# A nanobody against a bacterial SRPBCC family protein

Let's begin with a nanobody of 115 residues that had no settled way of sitting on its target, a bacterial protein of the SRPBCC family. The model could not place it with confidence, so there were no contacts to point to.

Here is the target, possibly one domain of a longer protein: MRRYIHETVVSTPPESLFRAITELTHWPRWDPELESIEHDGALAPGTRFFLTPRGGPRVRMSIEKAEAPSCFSDLSHLPLATLRTVHEFHPVPGGGTRVRLTLEVFGPLGFLWDRLLVRKQAAGAEAQTRAFVRHVEQRS

And here is the starting nanobody: QVQLQESGGGLVQAGGSLRLSCAASGSITGLHVTTWYRQAPGKQREWVATMIGDIFEMYASSVEGRFTLSRDNAKNTVYLQMNSLKPEDTAVYYCNLYWRDEFYWGQGTQVTVSS

Backbone model:
Amino acid sequence: MRRYIHETVVSTPPESLFRAITELTHWPRWDPELESIEHDGALAPGTRFFLTPRGGPRVRMSIEKAEAPSCFSDLSHLPLATLRTVHEFHPVPGGGTRVRLTLEVFGPLGFLWDRLLVRKQAAGAEAQTRAFVRHVEQRS
Amino acid sequence: QVQLQESGGGLVQAGGSLRLSCAASGSITGLHVTTWYRQAPGKQREWVATMIGDIFEMYASSVEGRFTLSRDNAKNTVYLQMNSLKPEDTAVYYCNLYWRDEFYWGQGTQVTVSS
Repeated sequence: MRRYIHETVVSTPPESLFRAITELTHWPRWDPELESIEHDGALAPGTRFFLTPRGGPRVRMSIEKAEAPSCFSDLSHLPLATLRTVHEFHPVPGGGTRVRLTLEVFGPLGFLWDRLLVRKQAAGAEAQTRAFVRHVEQRS
Repeated sequence: QVQLQESGGGLVQAGGSLRLSCAASGSITGLHVTTWYRQAPGKQREWVATMIGDIFEMYASSVEGRFTLSRDNAKNTVYLQMNSLKPEDTAVYYCNLYWRDEFYWGQGTQVTVSS
């Protein structure tokens, strides 16, 4: 198993962040590495959706957890591996929000997907989080 | 040092077939991942298909059912059989190999599909 954690503090409220992260079909608006998301709007655990990265394969996804306003977790189903992506939004004293991104890759070929994919995603986590927050703030 | 050579591109009518080859120099043993990408003029490079050793094959939805990967271990060559070709398949096709924590690229082979 390989795990990566990134945290930053932003001024945006947890409720706004959670609403935006759960609008799955809008992810390509703030993540330039994504071409499209196919999702029917349901957020129950086990809900399936599809993610197509720019230049990459269409990926089967499922929702693991959607607990407003603090946590959204999804699973990417890769050959003989799973990538778990967890977004957490926790208020901090003084009115900010701690945004925590956890990337976890596991399974028989987890080491391969770490090298081919997840290590680079983790290295870009700060830039991705700032783009996401900017997107949320521009909506209001 | 591993070198990759793509071949088999060319001009073909819509509905036709081509077989691309990605030949690797030297002996490729153990886990290896071969990926085909393509790039049309003015477009970003897009993923086409991936073969993980002899275990898995994955295809982009735009080519699934028409393209097939195979491997000849004696020749260290991966093939991309492209059937039912369409004008939108026109691109330079690139082979990538991941092996022993290194990435290797070929120079590309042109595929042109006329209507």

Every structure and binding outcome you will meet was computed, and none was measured. Residues are numbered sequentially along each chain, with no antibody numbering scheme. A script chose the substitutions, always in the binder, and each variant was built on and compared with the best design so far, which I'll call the template.

## The CDR1 and CDR2 loops

We start with E57I, in CDR2, which left predicted affinity about where it was. An acidic side chain became a hydrophobic one, but the binder still could not be placed reliably, so no contacts were there to interpret. The starting design remained the template.

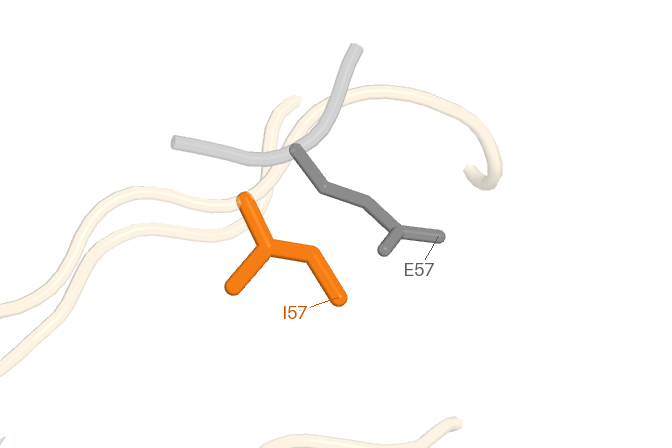
The binder's E57I, with no target residue near enough to draw; in these close-ups the old side chain is gray, the new one orange and target residues blue. Each close-up shows one of several predicted models, with close polar atoms joined by dashes; some don't hold up in repeat predictions, and the text doesn't count them.

When the binder carried H32S, I55L and E57I together, its predicted affinity rose. Now the model found a pose. The binder's L55 grazed the target's L109, while its S32 and I57 made no lasting contact. Such sparse contacts hardly explain the gain, and although E57I had done little alone, we cannot divide the credit. All three substitutions entered the template.

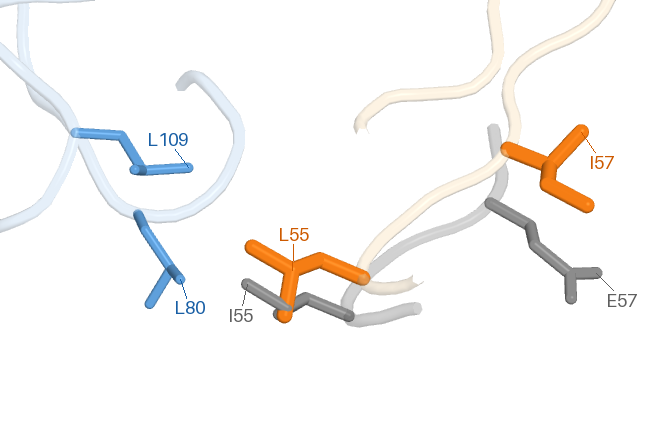
The binder's I55L and E57I, shown with the target's L80 and L109.

## Facing the target's helix

Under V33A in CDR1 and Y98F in CDR3, modelled binding improved. The binder's V33 had rested against the target's helical L112 and L116, and the smaller alanine kept only L116. At position 98, phenylalanine lay against the target's L112, R115 and L116, just as tyrosine had. In the framework, the binder's S61 gained a hydrogen bond to the backbone of the target's G55, while its W47 lost contact with that glycine.

Shedding a hydroxyl beside leucines may have helped, though neither substitution was tested alone. Both were carried forward.

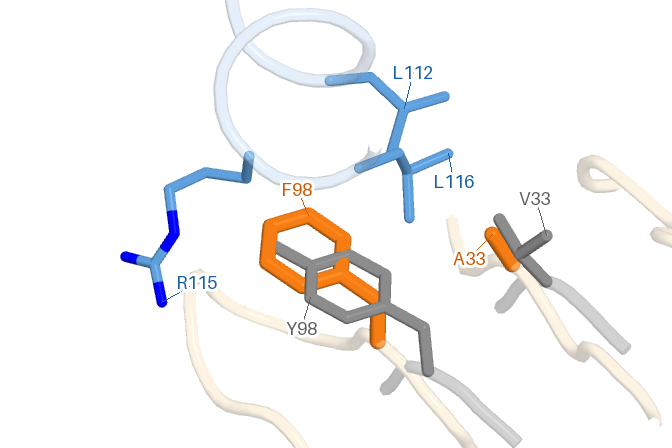
The binder's Y98F and V33A, with the target's L112, R115 and L116.

For F98L, the computation gave tighter binding. Leucine kept the ring's partners, the target's L112, R115 and L116. Elsewhere, the binder's F56 came away from the target's L80, and its S61 lost the hydrogen bond it had gained. So the improvement came without added contacts, and I would infer that a compact aliphatic side chain fitted this stretch of helix better than a flat ring. L98 joined the template.

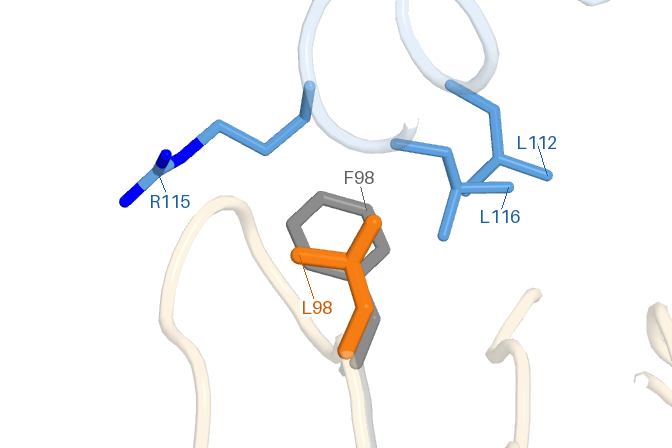
The binder's F98L beside the target's L112, R115 and L116.

According to the model, F103Y, also in CDR3, sent binding sharply downward. The binder's F103 had lain against the target's R115, and with tyrosine there was no dependable pose. An aromatic ring can pack well along an arginine, but perhaps this setting had no room or partner for an added hydroxyl. The template kept F103.

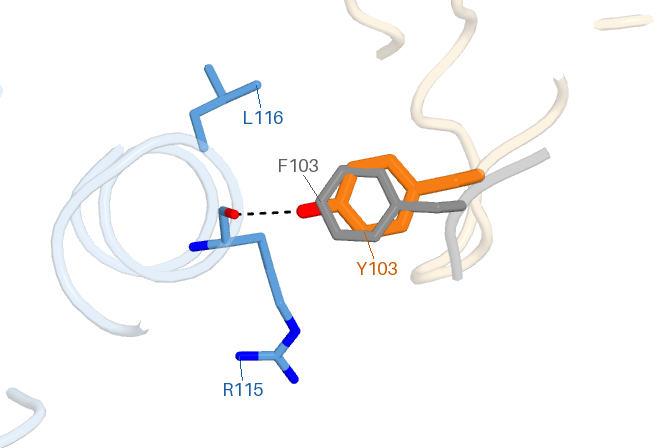
The binder's F103Y, with the target's R115 and L116.

Over in CDR2, I52W greatly weakened predicted affinity. The binder's isoleucine had nestled against the target's L112 and W113, and after the change the model could no longer place the binder confidently. Tryptophan is hydrophobic too, so the likely difficulty was fitting a broad, rigid ring where a small branched side chain had been. I52 stayed.

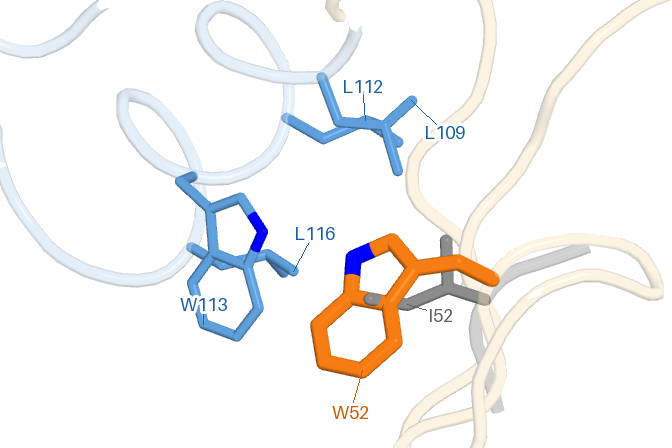
The binder's I52W among the target's L109, L112, W113 and L116.

With F56L and F103W together, expected affinity fell a long way. In the template, the binder's F56 met P79 in a target loop, and its F103 met the target's R115. The variant shrank one side chain and enlarged the other, and it had no reliable pose. Either change could have been responsible, and neither was kept.

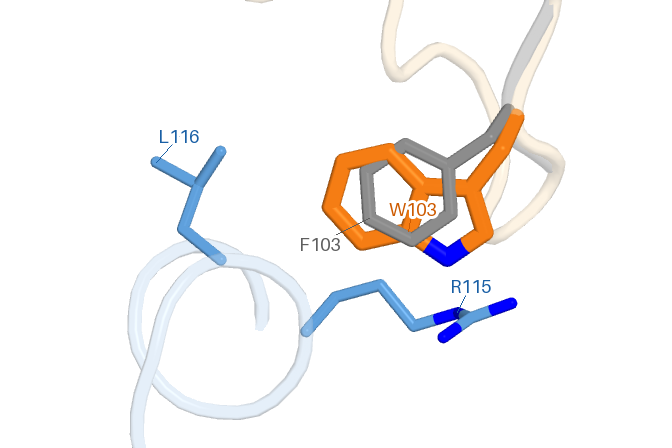
The binder's F103W, laid onto the template's pose, with the target's R115 and L116.

Predicted binding under L98N was severely impaired. The binder's leucine had packed against the target's L112, R115 and L116, whereas the asparagine variant found no settled position. These two side chains are similar in size, which points to polarity: an amide pressed against leucines gives up water and gets no hydrogen bonds from them in return. L98 was retained.

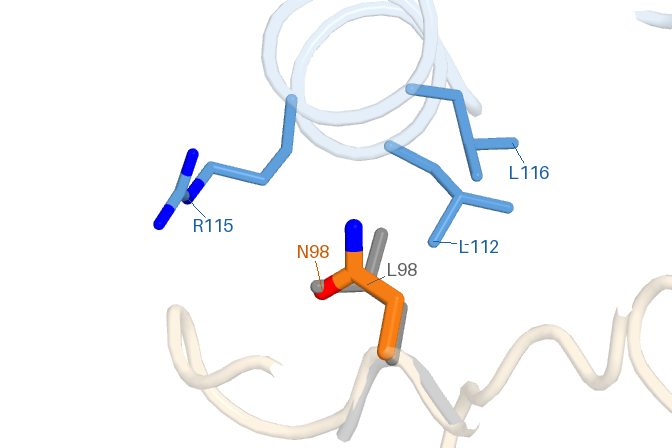
The binder's L98N, laid onto the template's pose, beside the target's L112, R115 and L116.

Computed for F103I was much weaker binding. The binder's ring against the target's R115 was replaced, and the pose became uncertain. Isoleucine is nonpolar but offers no flat face to an arginine. Set beside the tyrosine result, this suggested that the site needed phenylalanine's particular shape as well as its hydrophobicity. The template was unchanged.

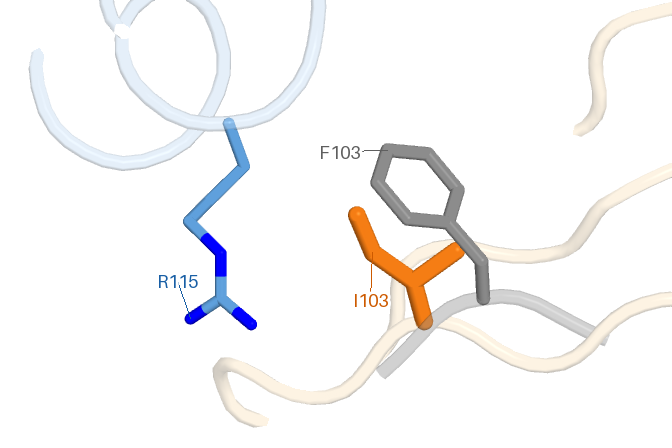
The binder's F103I next to the target's R115.

After Y59F and L98Q, modelled binding dropped steeply. The binder's Y59, in CDR2, had only brushed the target's P57, while its L98 had sat against the target's L112, R115 and L116. No trustworthy pose remained. Another amide at 98 would fit what we saw with asparagine, but Y59F may have contributed, and both were discarded.

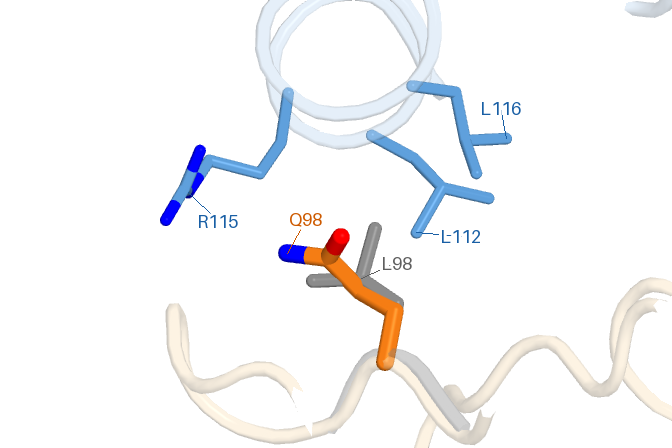
The binder's L98Q, laid onto the template's pose, with the target's L112, R115 and L116.

## Around CDR1, CDR2 and the turn of CDR3

T34W in CDR1, paired with I57E in CDR2, left predicted affinity essentially as it was. Neither binder position held a steady contact with the target, before or after. That probably explains how a much larger side chain and a restored negative charge could pass with so little effect. The template kept T34 and I57.

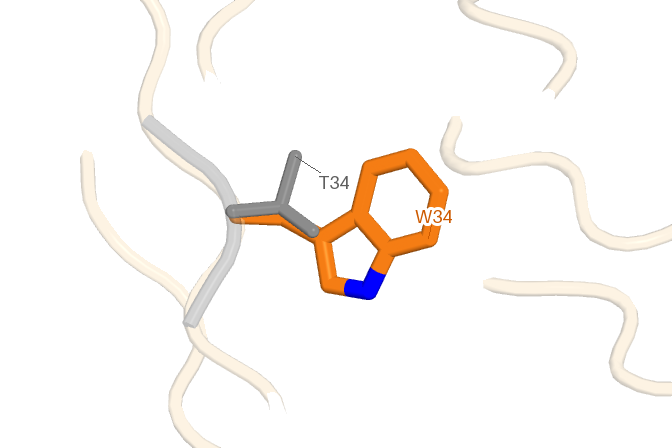
The binder's T34W, with no target residue close enough to be drawn.

When CDR2 carried I52T, L55S and F56M, computed affinity fell heavily. The binder's I52 had leaned on the target's L112 and W113, its L55 had lightly touched the target's L80 and L109, and its F56 had met the target's P79. The variant could not be placed with confidence. Two hydrophobic side chains turned polar and a ring became a flexible chain, plausibly eroding a shared nonpolar surface. No single substitution can be blamed, and none was adopted.

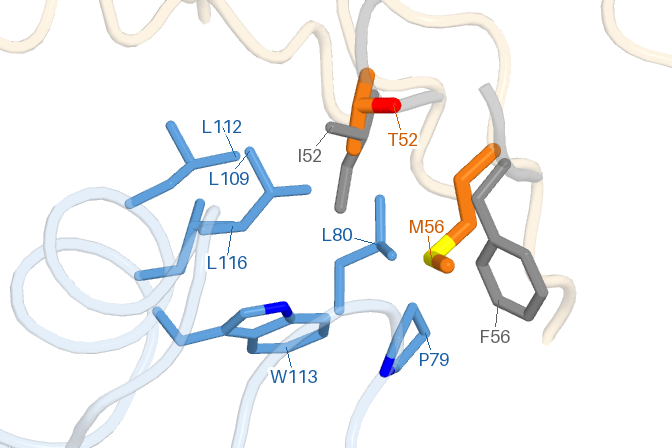
The binder's I52T and F56M, laid onto the template's pose, with the target's P79, L80, L109, L112, W113 and L116.

Under D101T, in CDR3, predicted binding was badly impaired. The binder's aspartate had formed a salt bridge with the target's R115 and had hydrogen bonded to it through its own backbone. With threonine, the pose was no longer dependable. Threonine has the same backbone groups but no charge, so the missing salt bridge was the likeliest cause. D101 remained.

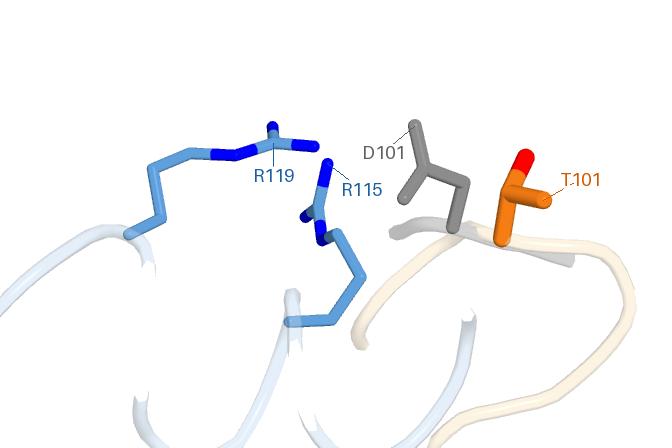
The binder's D101T, with the target's R115 and R119.

For L31I, in CDR1, the model computed tighter binding. Both side chains rested on the target's F111, and over in CDR2 the binder's F56 regained its contact with the target's L80. Isoleucine branches closer to the backbone than leucine does, which may have steadied the loop or slightly adjusted how the binder sat. This variant became the template.

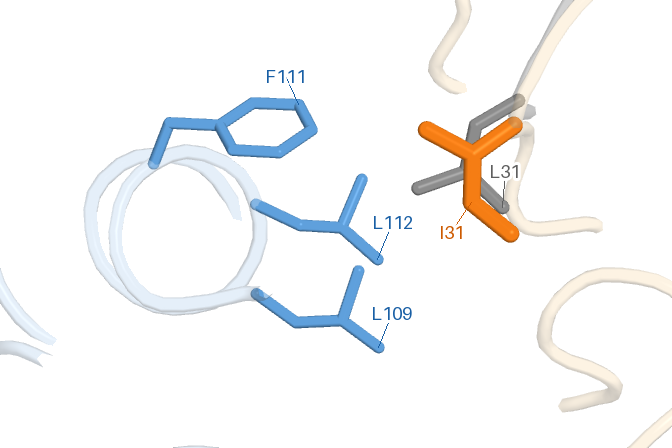
The binder's L31I near the target's L109, F111 and L112.

With I31P and T34W, modelled binding moved upward. The binder's proline still lay against the target's F111, and its W34, like the threonine before it, made no lasting contact. Meanwhile the binder's I52 lost touch with the target's L112, and its D101 lost a salt bridge to the target's R119.

Those contacts do not explain the gain. Proline may have stiffened CDR1 in a useful shape, but T34W had only ever been tried alongside other changes, so its share is unknown. Both were carried forward.

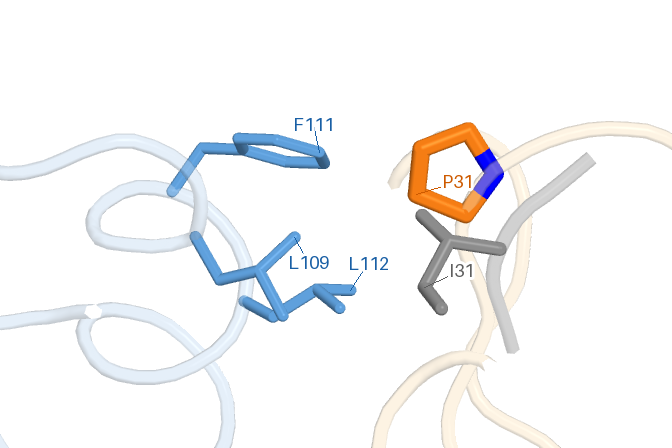
The binder's I31P, with the target's L109, F111 and L112.

Y59R together with D101M weakened predicted affinity greatly. This variant did have a pose. The binder's R59 skimmed the target's P57, much as tyrosine had. Its M101 packed against the target's F111 and R115, but the aspartate's salt bridge and backbone hydrogen bond to R115 were gone. As with threonine, losing the charge seems a likely cause, although the new arginine may have cost something too. The template stood.

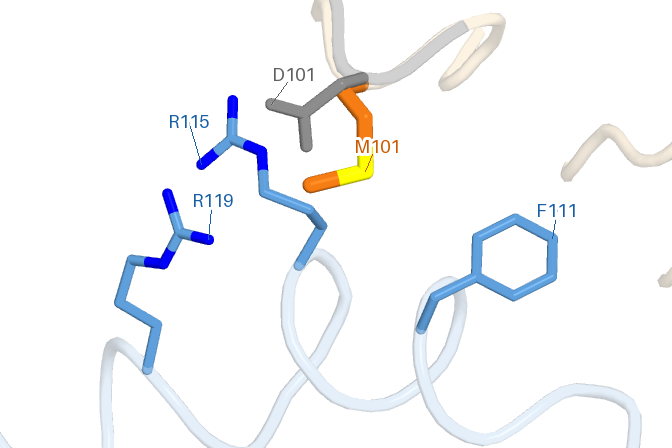
The binder's D101M beside the target's F111, R115 and R119.

When the binder carried I52R, its expected affinity plunged. In this template the binder's I52 sat against the target's W113 and L116, and arginine left the model without a convincing pose. A long, charged side chain probably suited that nonpolar surface poorly. Together with the tryptophan and threonine variants, this suggested that size and hydrophobicity both mattered. I52 was kept.

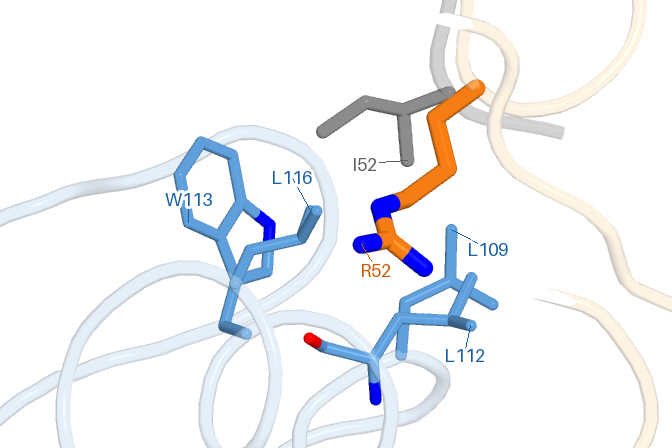
The binder's I52R, laid onto the template's pose, among the target's L109, L112, W113 and L116.

For E102D with F103L, computed binding was far weaker. The binder's E102 had just reached the target's R115, while its F103 had packed against it, and the variant had no secure placement. Losing the ring would agree with the isoleucine result, though shortening the neighbouring acid may also have mattered. Neither substitution was taken up.

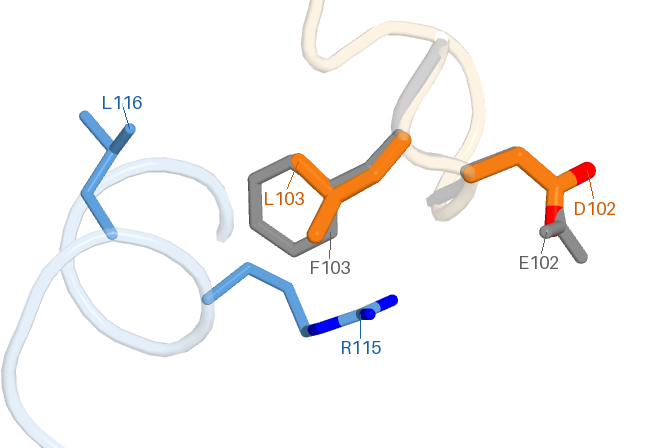
The binder's F103L and E102D, laid onto the template's pose, with the target's R115 and L116.

## The whole interface

The best design overall was the template that emerged from I31P and T34W. Relative to the start, it carried L31P, H32S, V33A, T34W, I55L, E57I and Y98L. Its predicted binding was far better, and the model was confident of its interface.

Here is its sequence: QVQLQESGGGLVQAGGSLRLSCAASGSITGPSAWTWYRQAPGKQREWVATMIGDLFIMYASSVEGRFTLSRDNAKNTVYLQMNSLKPEDTAVYYCNLLWRDEFYWGQGTQVTVSS

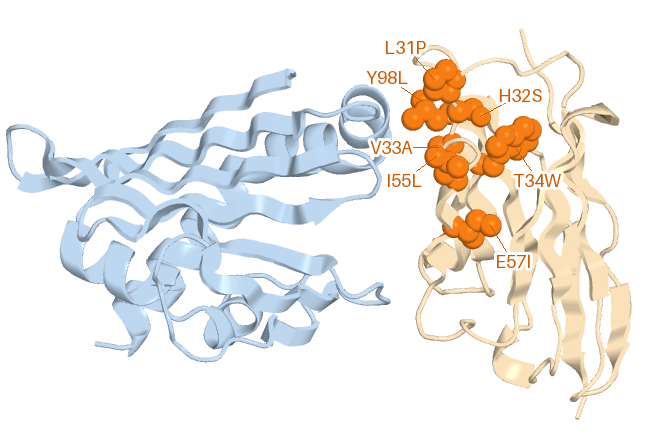
The whole final complex, with the target pale blue, the binder pale orange and the side chains that differ from the start as orange spheres.

So what did this target want? The predictions favored a close hydrophobic fit along its helical residues F111, L112, W113 and L116. At binder position 98, against the target's L112, R115 and L116, leucine did best of those tried. At 52, against the target's W113 and L116, isoleucine was preferred. At 31, on the target's F111, isoleucine improved on leucine, and proline featured in the best design. A small alanine at 33 sufficed to reach the target's L116.

Around the target's R115, the predictions favored a negative charge at binder position 101 and phenylalanine at 103. Every variant that replaced either fared much worse.

The target's loops supplied the rest. The binder's F56 lay on the target's P79 and L80, its M58 on the target's P57 and W113, and its framework W47 on the target's G56 and P57. The binder's S61 hydrogen bonded to the backbone of the target's G55. These contacts were never tested through single substitutions, so their individual worth is less certain.

For a new design, the predictions argue against amides at binder position 98, bulky or polar side chains at 52, a neutral residue at 101, and even close relatives of phenylalanine at 103. They left more freedom at 34 and 57, which made no steady contact with the target.